Scientist: The target is a type II toxin-antitoxin system HicB family antitoxin from Actinomycetota: MKDYLVIYEQAEDGGWGAHSPDVEGVYALGRTREEVEARMVEALSAHLDHLRERGEPVPEPHTEAGRVAA

The starting antibody Fv, numbered sequentially along each chain, is: VH: EVQLVQSGAEVKKPGESLKISCKGSGYTSKYYKIGWVRQMPGKGLEWMGIIMPYVSDERYSPSFQGQVTISADKSITTAYLQWSSLKASDTAMYYCARYAYTADENTLHWGQGTLVTVSS VL: DIVMTQTPLSSPVTLGQPASISCRSSQSLNSSYGVIDLYWLQQRPGQPPRLLIYEASNRASGVPDRFSGSGAGTDFTLKISRVEAEDVGVYYCMQSTHWPPTFGGGTKVEIK

In silico complex, binder last:
Amino acid sequence: MKDYLVIYEQAEDGGWGAHSPDVEGVYALGRTREEVEARMVEALSAHLDHLRERGEPVPEPHTEAGRVAA
Amino acid sequence: EVQLVQSGAEVKKPGESLKISCKGSGYTSKYYKIGWVRQMPGKGLEWMGIIMPYVSDERYSPSFQGQVTISADKSITTAYLQWSSLKASDTAMYYCARYAYTADENTLHWGQGTLVTVSS
Amino acid sequence: DIVMTQTPLSSPVTLGQPASISCRSSQSLNSSYGVIDLYWLQQRPGQPPRLLIYEASNRASGVPDRFSGSGAGTDFTLKISRVEAEDVGVYYCMQSTHWPPTFGGGTKVEIK
């Protein structure tokens, strides 16, 4: 099973957004971090399954994230 | 208040190109989707595709894939819908819609619409 | 694509009487966390759509309390407790649980 990087960001009004740099057109928005995480898991899985069912190319994960102490 | 202001009505001939716009205001968050919706004369609503402007990533409904281009310029909070070669069947009202969350609610705001008429 | 079926197609209603609009999806709109991305929109004659209900049952800001939504799974209902003249228009359900988002065919509400 391949792991895809997901980026989660909180807006100034407290809402959340998520996307994957390696998978186009899959986004999630939500009121809480937990909600957006759940939505993103479902959206990403459904999108990848749709591509497989149609025989279309499935994007490969190729992005990593890191942290640097400042 | 959230406002979406679309570019004005267009009268075009088949084969011409067109780019219409949807400019947003009244929000500070960059975390939203802009969608484009078609309403053919006397018909219902059809979702064409979406874009998430802060990552410049767009996705099309299957029947519109390859038929239009959705794009955005996040520096001026504007989304675009464009055709390289219009057909008479593109005659319709086109709406943009902004989908977002706050901590308290889901919001969905609509532009006023852009009427596109394509005729010889 | 998820098919959203609305009934009735037309709902002529006596002023002050209730109206009820049904929306059925071809697949469940439930999610693992209980959020249902089902919307009700109002389109008055000559105007853009307007959000009435989000998440099946939550009234959007500024929407009168005579509008209410209910349902889960595949069956959803919009109710107007007392129809007013300003409620004339076409009502759409819309889902965004499954890609692509899809609309119901619309229900025209008019005063008889």

Colleague: Every structure and outcome here is a prediction, not an experimental result.

Scientist: The first step changes heavy R to Y at position 59 and heavy Y to L at position 101. R59 grazes target G25, while Y101 lies against target L29, G30 and R31 and hydrogen-bonds to R39. Does the variant retain less affinity than the start?

Colleague: No, predicted affinity is about the same, so the start remains the parent. Heavy L101 keeps the packing without the hydrogen bond, and heavy Y59 bonds to the target G25 backbone. Either the lost bond matters little or the new one compensates.

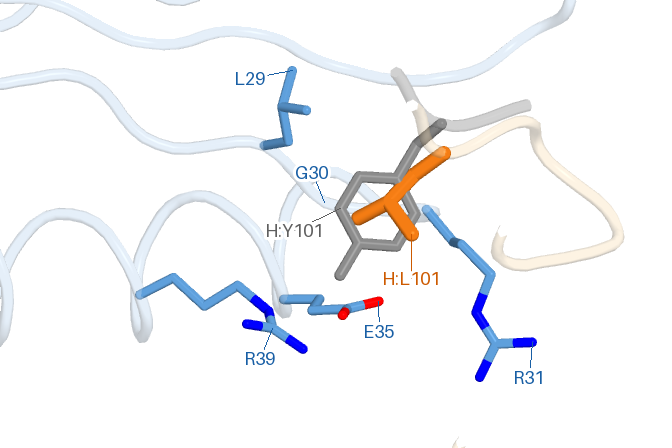
Heavy Y to L at position 101, with the old side chain gray, the new one orange, and target L29, G30, R31 and R39 blue. Only one of the repeated predictions is pictured each time, with dashes for its possible hydrogen bonds; the description keeps to bonds found in a majority of the models.

Scientist: Heavy E58 has no lasting target contact. Tell me if E to I at position 58 compromises binding.

Colleague: No, predicted binding is intact, and the parent stays. The isoleucine makes no lasting contact either. Heavy D57 loses its hydrogen bond to the target G25 backbone, suggesting that bond is dispensable.

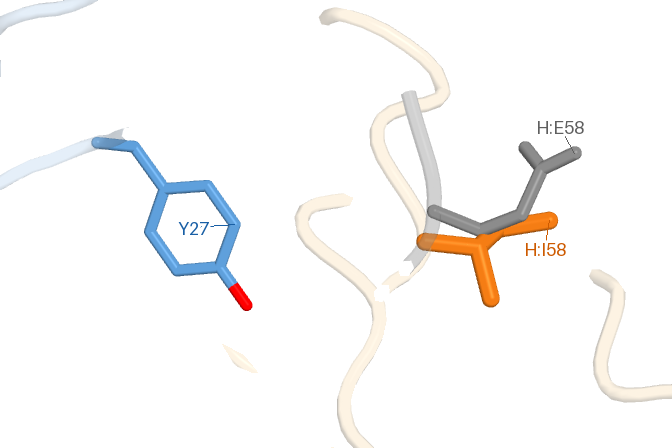
Heavy E to I at position 58, with target Y27.

Scientist: Evaluate heavy T to K at position 102 with light S to H at position 32. The threonine rests on target D13, and the serine hydrogen-bonds to target E42.

Colleague: The pair is predicted to underperform the parent and is dropped. Neither new residue can be placed reliably, so contacts cannot explain why.

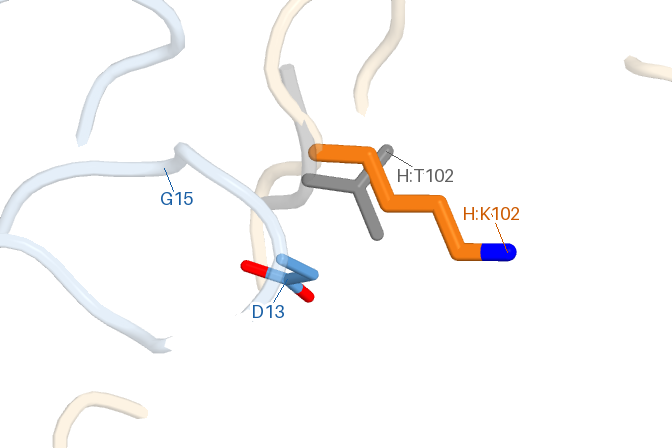
Heavy T to K at position 102, with target D13 and G15.

Scientist: Take heavy Y to L at position 31 and heavy D to A at position 57. Y31 touches and hydrogen-bonds to target E9; D57 bonds to the target G25 backbone and touches Y27. Does this variant retain less affinity?

Colleague: No, it is predicted to hold more and becomes the parent. Heavy L31 settles across target strand residues E9, Q10, A11, W16 and G17, while heavy A57 only brushes target G25. Broader packing may outweigh the lost bonds, though neither substitution can be credited alone.

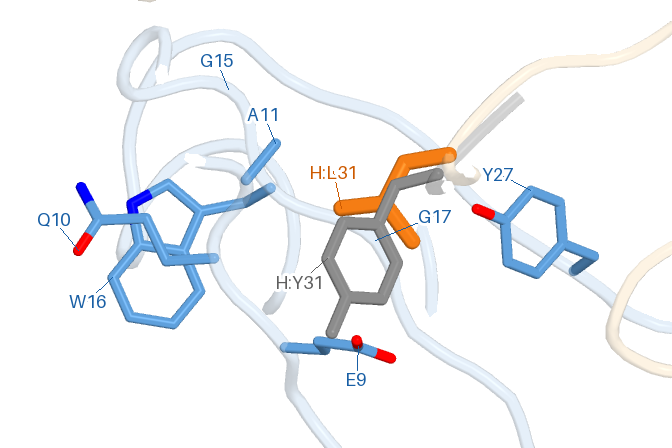
Heavy Y to L at position 31, with target E9, Q10, A11, W16 and G17.

Scientist: Heavy Y32 just reaches target L29. Tell me if Y to N at position 32 compromises binding.

Colleague: No, modelled binding is about level, so the parent stands. Asparagine makes the same faint contact, suggesting the ring is unnecessary. Heavy Y54 gains packing and a hydrogen bond with target E9, while heavy L31 leaves target G17.

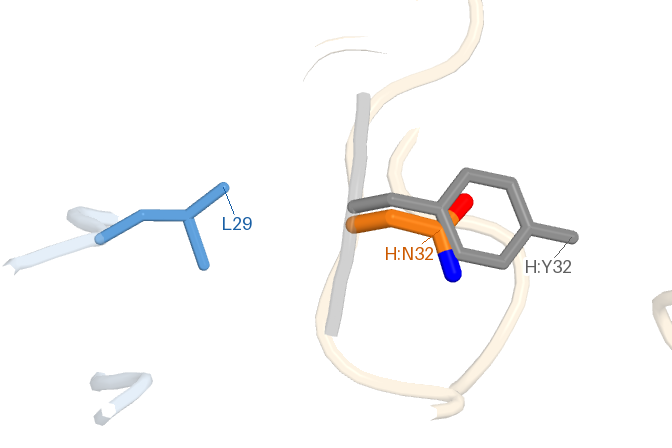
Heavy Y to N at position 32, with target L29.

Scientist: Evaluate heavy R to K at position 59 with heavy Y to N at position 101. R59 still grazes target G25, and Y101 covers target L29 through R31 and bonds to R39.

Colleague: This variant is expected to underperform and is set aside. Heavy N101 keeps the packing but bonds to the target L29 backbone instead of R39, and heavy K59 skims target G25 and H47. Heavy D104 loses its backbone bond to target R31. Since leucine is tolerated, this patch may prefer a larger, less polar residue than asparagine, although both steps also alter position 59.

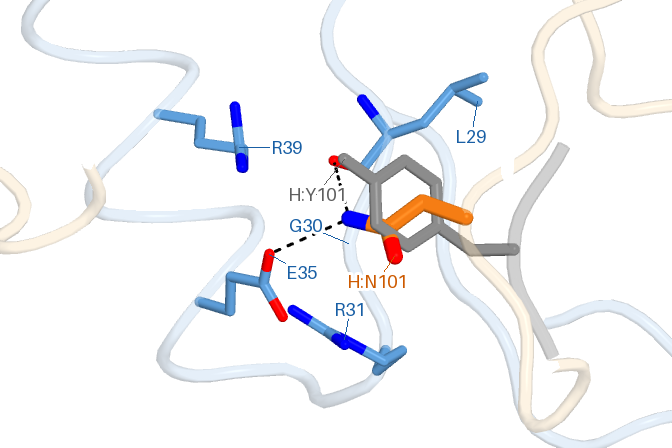
Heavy Y to N at position 101, with target L29, G30, R31 and R39.

Scientist: Light S31 scarcely meets target E42. Does S to P at position 31 leave less affinity?

Colleague: No, computed affinity is much the same, and the parent is kept. Proline is equally peripheral, which probably explains the tolerance.

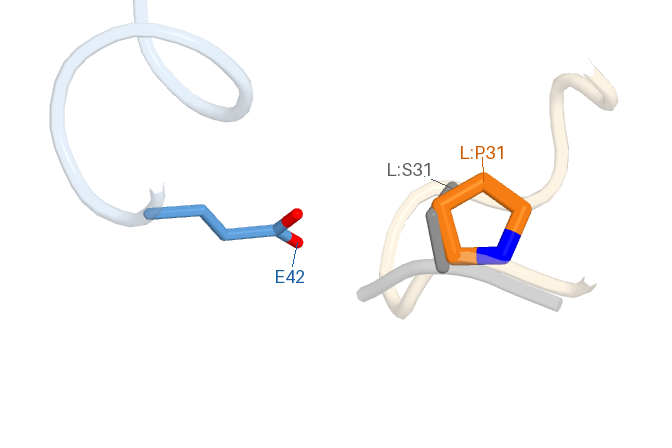
Light S to P at position 31, with target E42.

Scientist: Heavy K33 leans on target L29. Tell me if K to D at position 33 compromises binding.

Colleague: It doesn't; it greatly strengthens predicted binding, and this becomes the parent. Heavy D33 touches and hydrogen-bonds to target Y27. Heavy Y54 gains packing against target E9 and G17, while heavy L31 trades target E9 and Q10 for L29. The short carboxylate probably suits the target tyrosine's hydroxyl, and removing the long lysine may let neighbours settle.

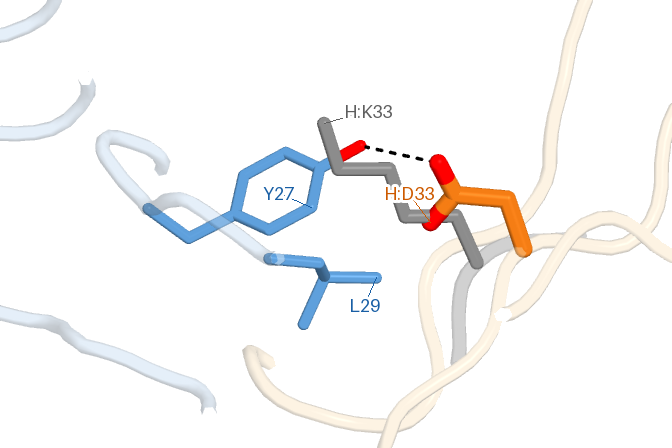
Heavy K to D at position 33, with target Y27 and L29.

Scientist: Evaluate heavy Y to K at position 54 with heavy N to V at position 106. Y54 hydrogen-bonds to target E9, H19 and the A18 backbone, and also contacts G17, Y27 and L29. Heavy N106 grazes target R31.

Colleague: The prediction puts it below the parent, which stays. Heavy K54 forms only a salt bridge with target E9, and heavy V106 remains marginal. A charge pair apparently cannot replace the ring's broad fit against the strands.

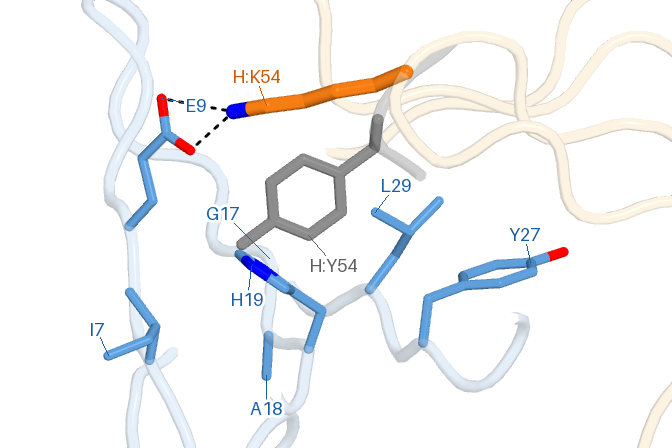
Heavy Y to K at position 54, with target E9, G17, A18, H19 and Y27.

Scientist: Change that same heavy Y to T at position 54, along with light Y to F at position 54, a framework site brushing target R31. Does the variant retain less affinity?

Colleague: Yes, it is predicted to retain less and is dropped. Heavy T54 has no stable target contact, whereas light F54 still brushes target R31. Losing the heavy-chain ring is the likelier cause.

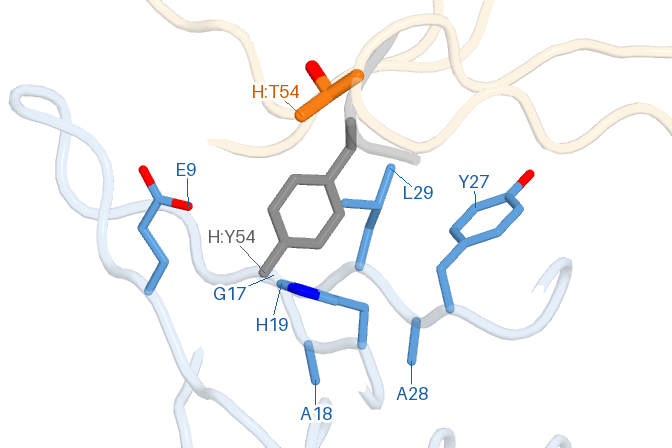
Heavy Y to T at position 54, with target E9, G17, A18 and H19.

Scientist: Tell me if heavy Y to V at position 54, on its own, compromises binding.

Colleague: Yes, predicted binding is compromised, so tyrosine stays. Valine makes no sustained contact with the target. This step isolates the position and suggests it needs tyrosine's reach, flat surface and hydrogen bonding.

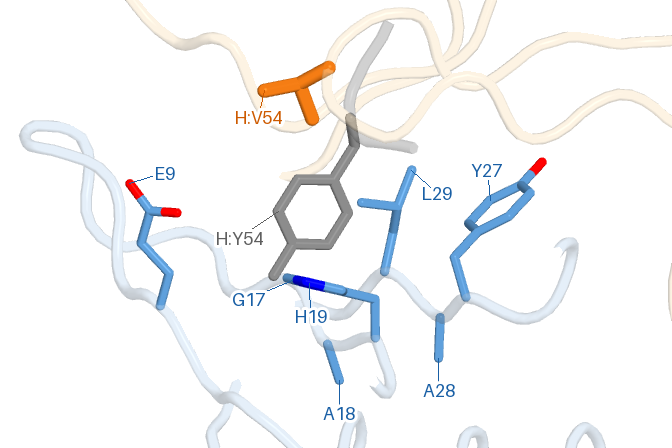
Heavy Y to V at position 54, with target E9, G17, A18 and H19.

Scientist: Evaluate heavy Y to V at position 32 with light S to V at position 31. The old residues only skim target L29 and E42, respectively.

Colleague: The pair is modelled as weaker than the parent and is not kept. Heavy V32 still skims target L29, light V31 has no lasting contact, and heavy Y101 loses its bond to target R39. That bond also disappears in the first step without net cost, so the contacts give no clear explanation.

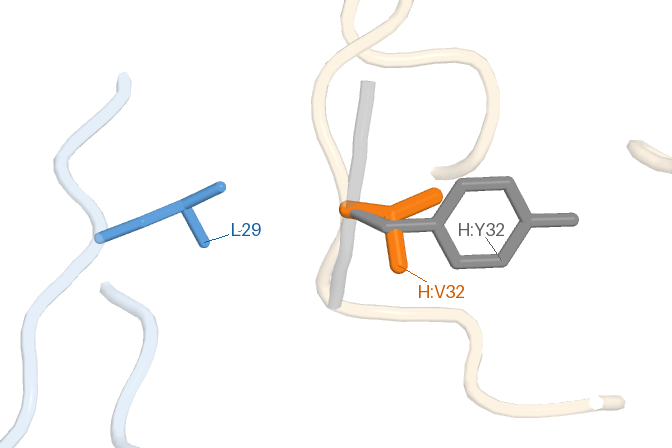
Heavy Y to V at position 32, with target L29.

Scientist: Light S32 hydrogen-bonds to target E42. Does S to N at position 32 leave less affinity?

Colleague: No, expected affinity is about the same, and the parent holds. Asparagine merely grazes target E42. Among other shifts, heavy K30 gains a salt bridge with target E9, which may offset the lost bond.

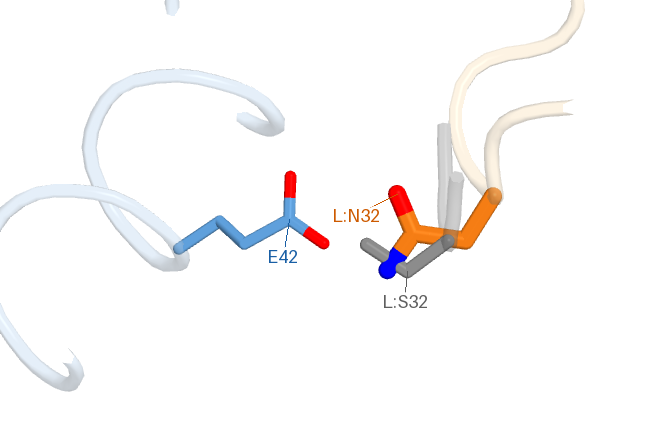
Light S to N at position 32, with target E42.

Scientist: Heavy V55 sits against target G25 and Y27, and heavy E105 just reaches target R31. Tell me if V to G at position 55 with E to L at position 105 compromises binding.

Colleague: Yes, predicted binding is far weaker, and both are discarded. Heavy G55 hardly meets target Y27, heavy L105 stays peripheral, and heavy Y54 loses packing against target E9 and A18, plus its A18 backbone bond. Glycine may remove support and loosen the loop, though losing an acid near target R31 could also contribute.

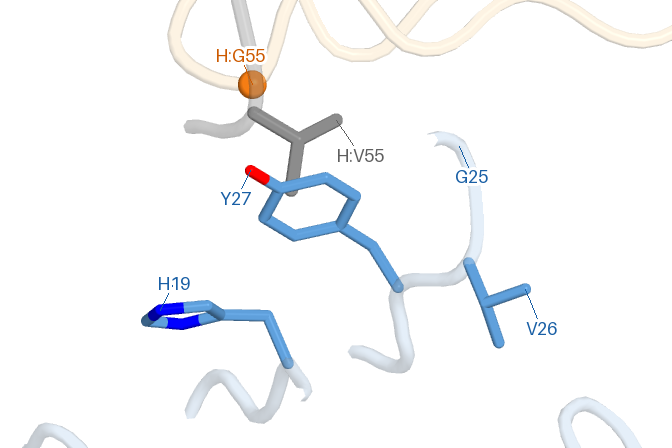
Heavy V to G at position 55, with target H19, G25, V26 and Y27.

Scientist: Evaluate heavy R to S at position 59 with heavy Y to R at position 99. Neither old residue keeps a target contact in this parent.

Colleague: The variant is predicted to outperform the parent and replaces it. Heavy S59 stays off the target, and heavy R99 only brushes target Y27 and L29. Heavy K30 gains a salt bridge with target E9 and heavy D33 gains packing against target L29, while heavy Y54 gives up some contacts. The benefit may be indirect and cannot be assigned to either substitution.

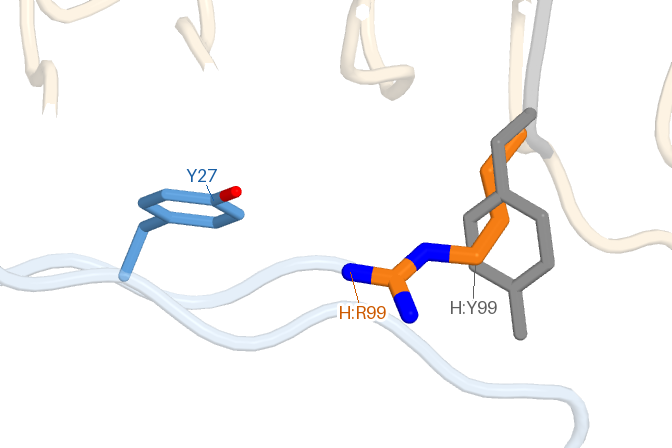
Heavy Y to R at position 99, with target Y27.

Scientist: Take heavy D to E at position 33 and heavy M to N at position 52. Both old residues lie against target Y27; the aspartate also bonds to it and touches target L29. Does this variant retain less affinity?

Colleague: Yes, computed affinity falls, so the parent stays. Both new residues keep those contacts, while heavy I50 leaves target Y27 and heavy V55 meets it. The longer acid may fit less well, or asparagine may be a poorer partner than methionine for the ring.

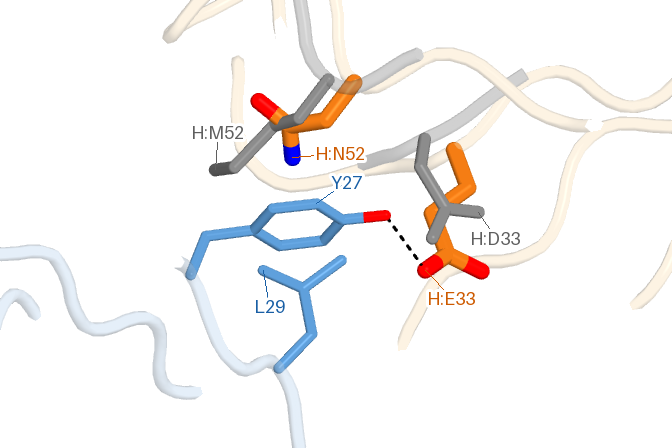
Heavy D to E at position 33 and M to N at position 52, with target Y27 and L29.

Scientist: Evaluate heavy N to E at position 106, where asparagine grazes target R31.

Colleague: It is predicted to roughly match the parent, which is retained. Glutamate also just grazes target R31 and forms no salt bridge, so the opposite charge seems to add little.

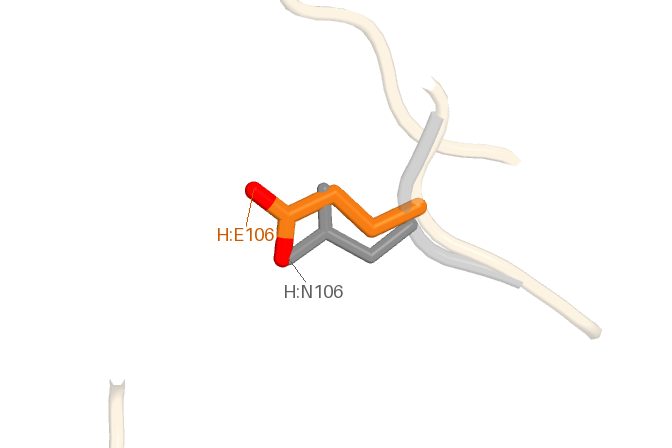
Heavy N to E at position 106, with no target residue close enough to be drawn.

Scientist: Which design ranks best overall?

Colleague: The one carrying heavy L31, D33, A57, S59 and R99, with the light chain unchanged. It is predicted to bind far better than the start, with a confidently modelled interface: VH: EVQLVQSGAEVKKPGESLKISCKGSGYTSKLYDIGWVRQMPGKGLEWMGIIMPYVSAESYSPSFQGQVTISADKSITTAYLQWSSLKASDTAMYYCARRAYTADENTLHWGQGTLVTVSS VL: DIVMTQTPLSSPVTLGQPASISCRSSQSLNSSYGVIDLYWLQQRPGQPPRLLIYEASNRASGVPDRFSGSGAGTDFTLKISRVEAEDVGVYYCMQSTHWPPTFGGGTKVEIK

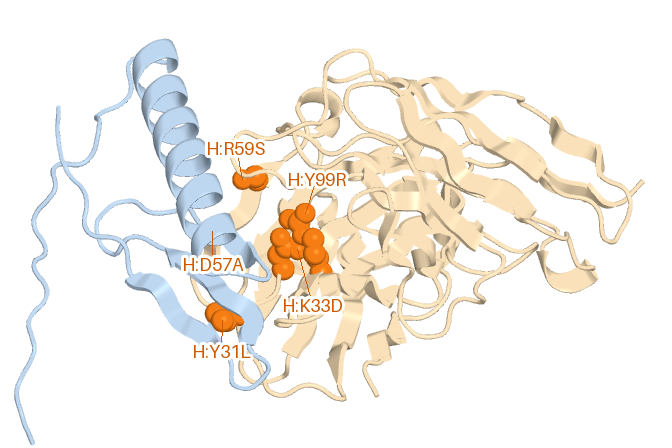
The whole final complex, with the target pale blue, the binder pale orange and side chains that differ from the start as orange spheres.

Scientist: What does this target want from a binder?

Colleague: The predictions favor close packing on its strands. That means leucine at heavy 31 against target A11, W16 and G17, and tyrosine at heavy 54 reaching target E9 and H19, with heavy K30 also pairing with E9. Around target Y27, they favor a short hydrogen-bond acceptor, heavy D33, beside nonpolar heavy I50 and M52. A sizeable hydrophobic side chain at heavy 101 appears to suit target L29 through R31. Light D37 and E55 supply acids for target R39 and R31, respectively, though no step tests them.

The predictions argue against lysine at heavy 33 and against trading the heavy Y54 ring for a small side chain or lysine. With less certainty, because the substitutions come in pairs, they disfavor glycine at heavy 55, asparagine at heavy 52 or 101, and glutamate at heavy 33.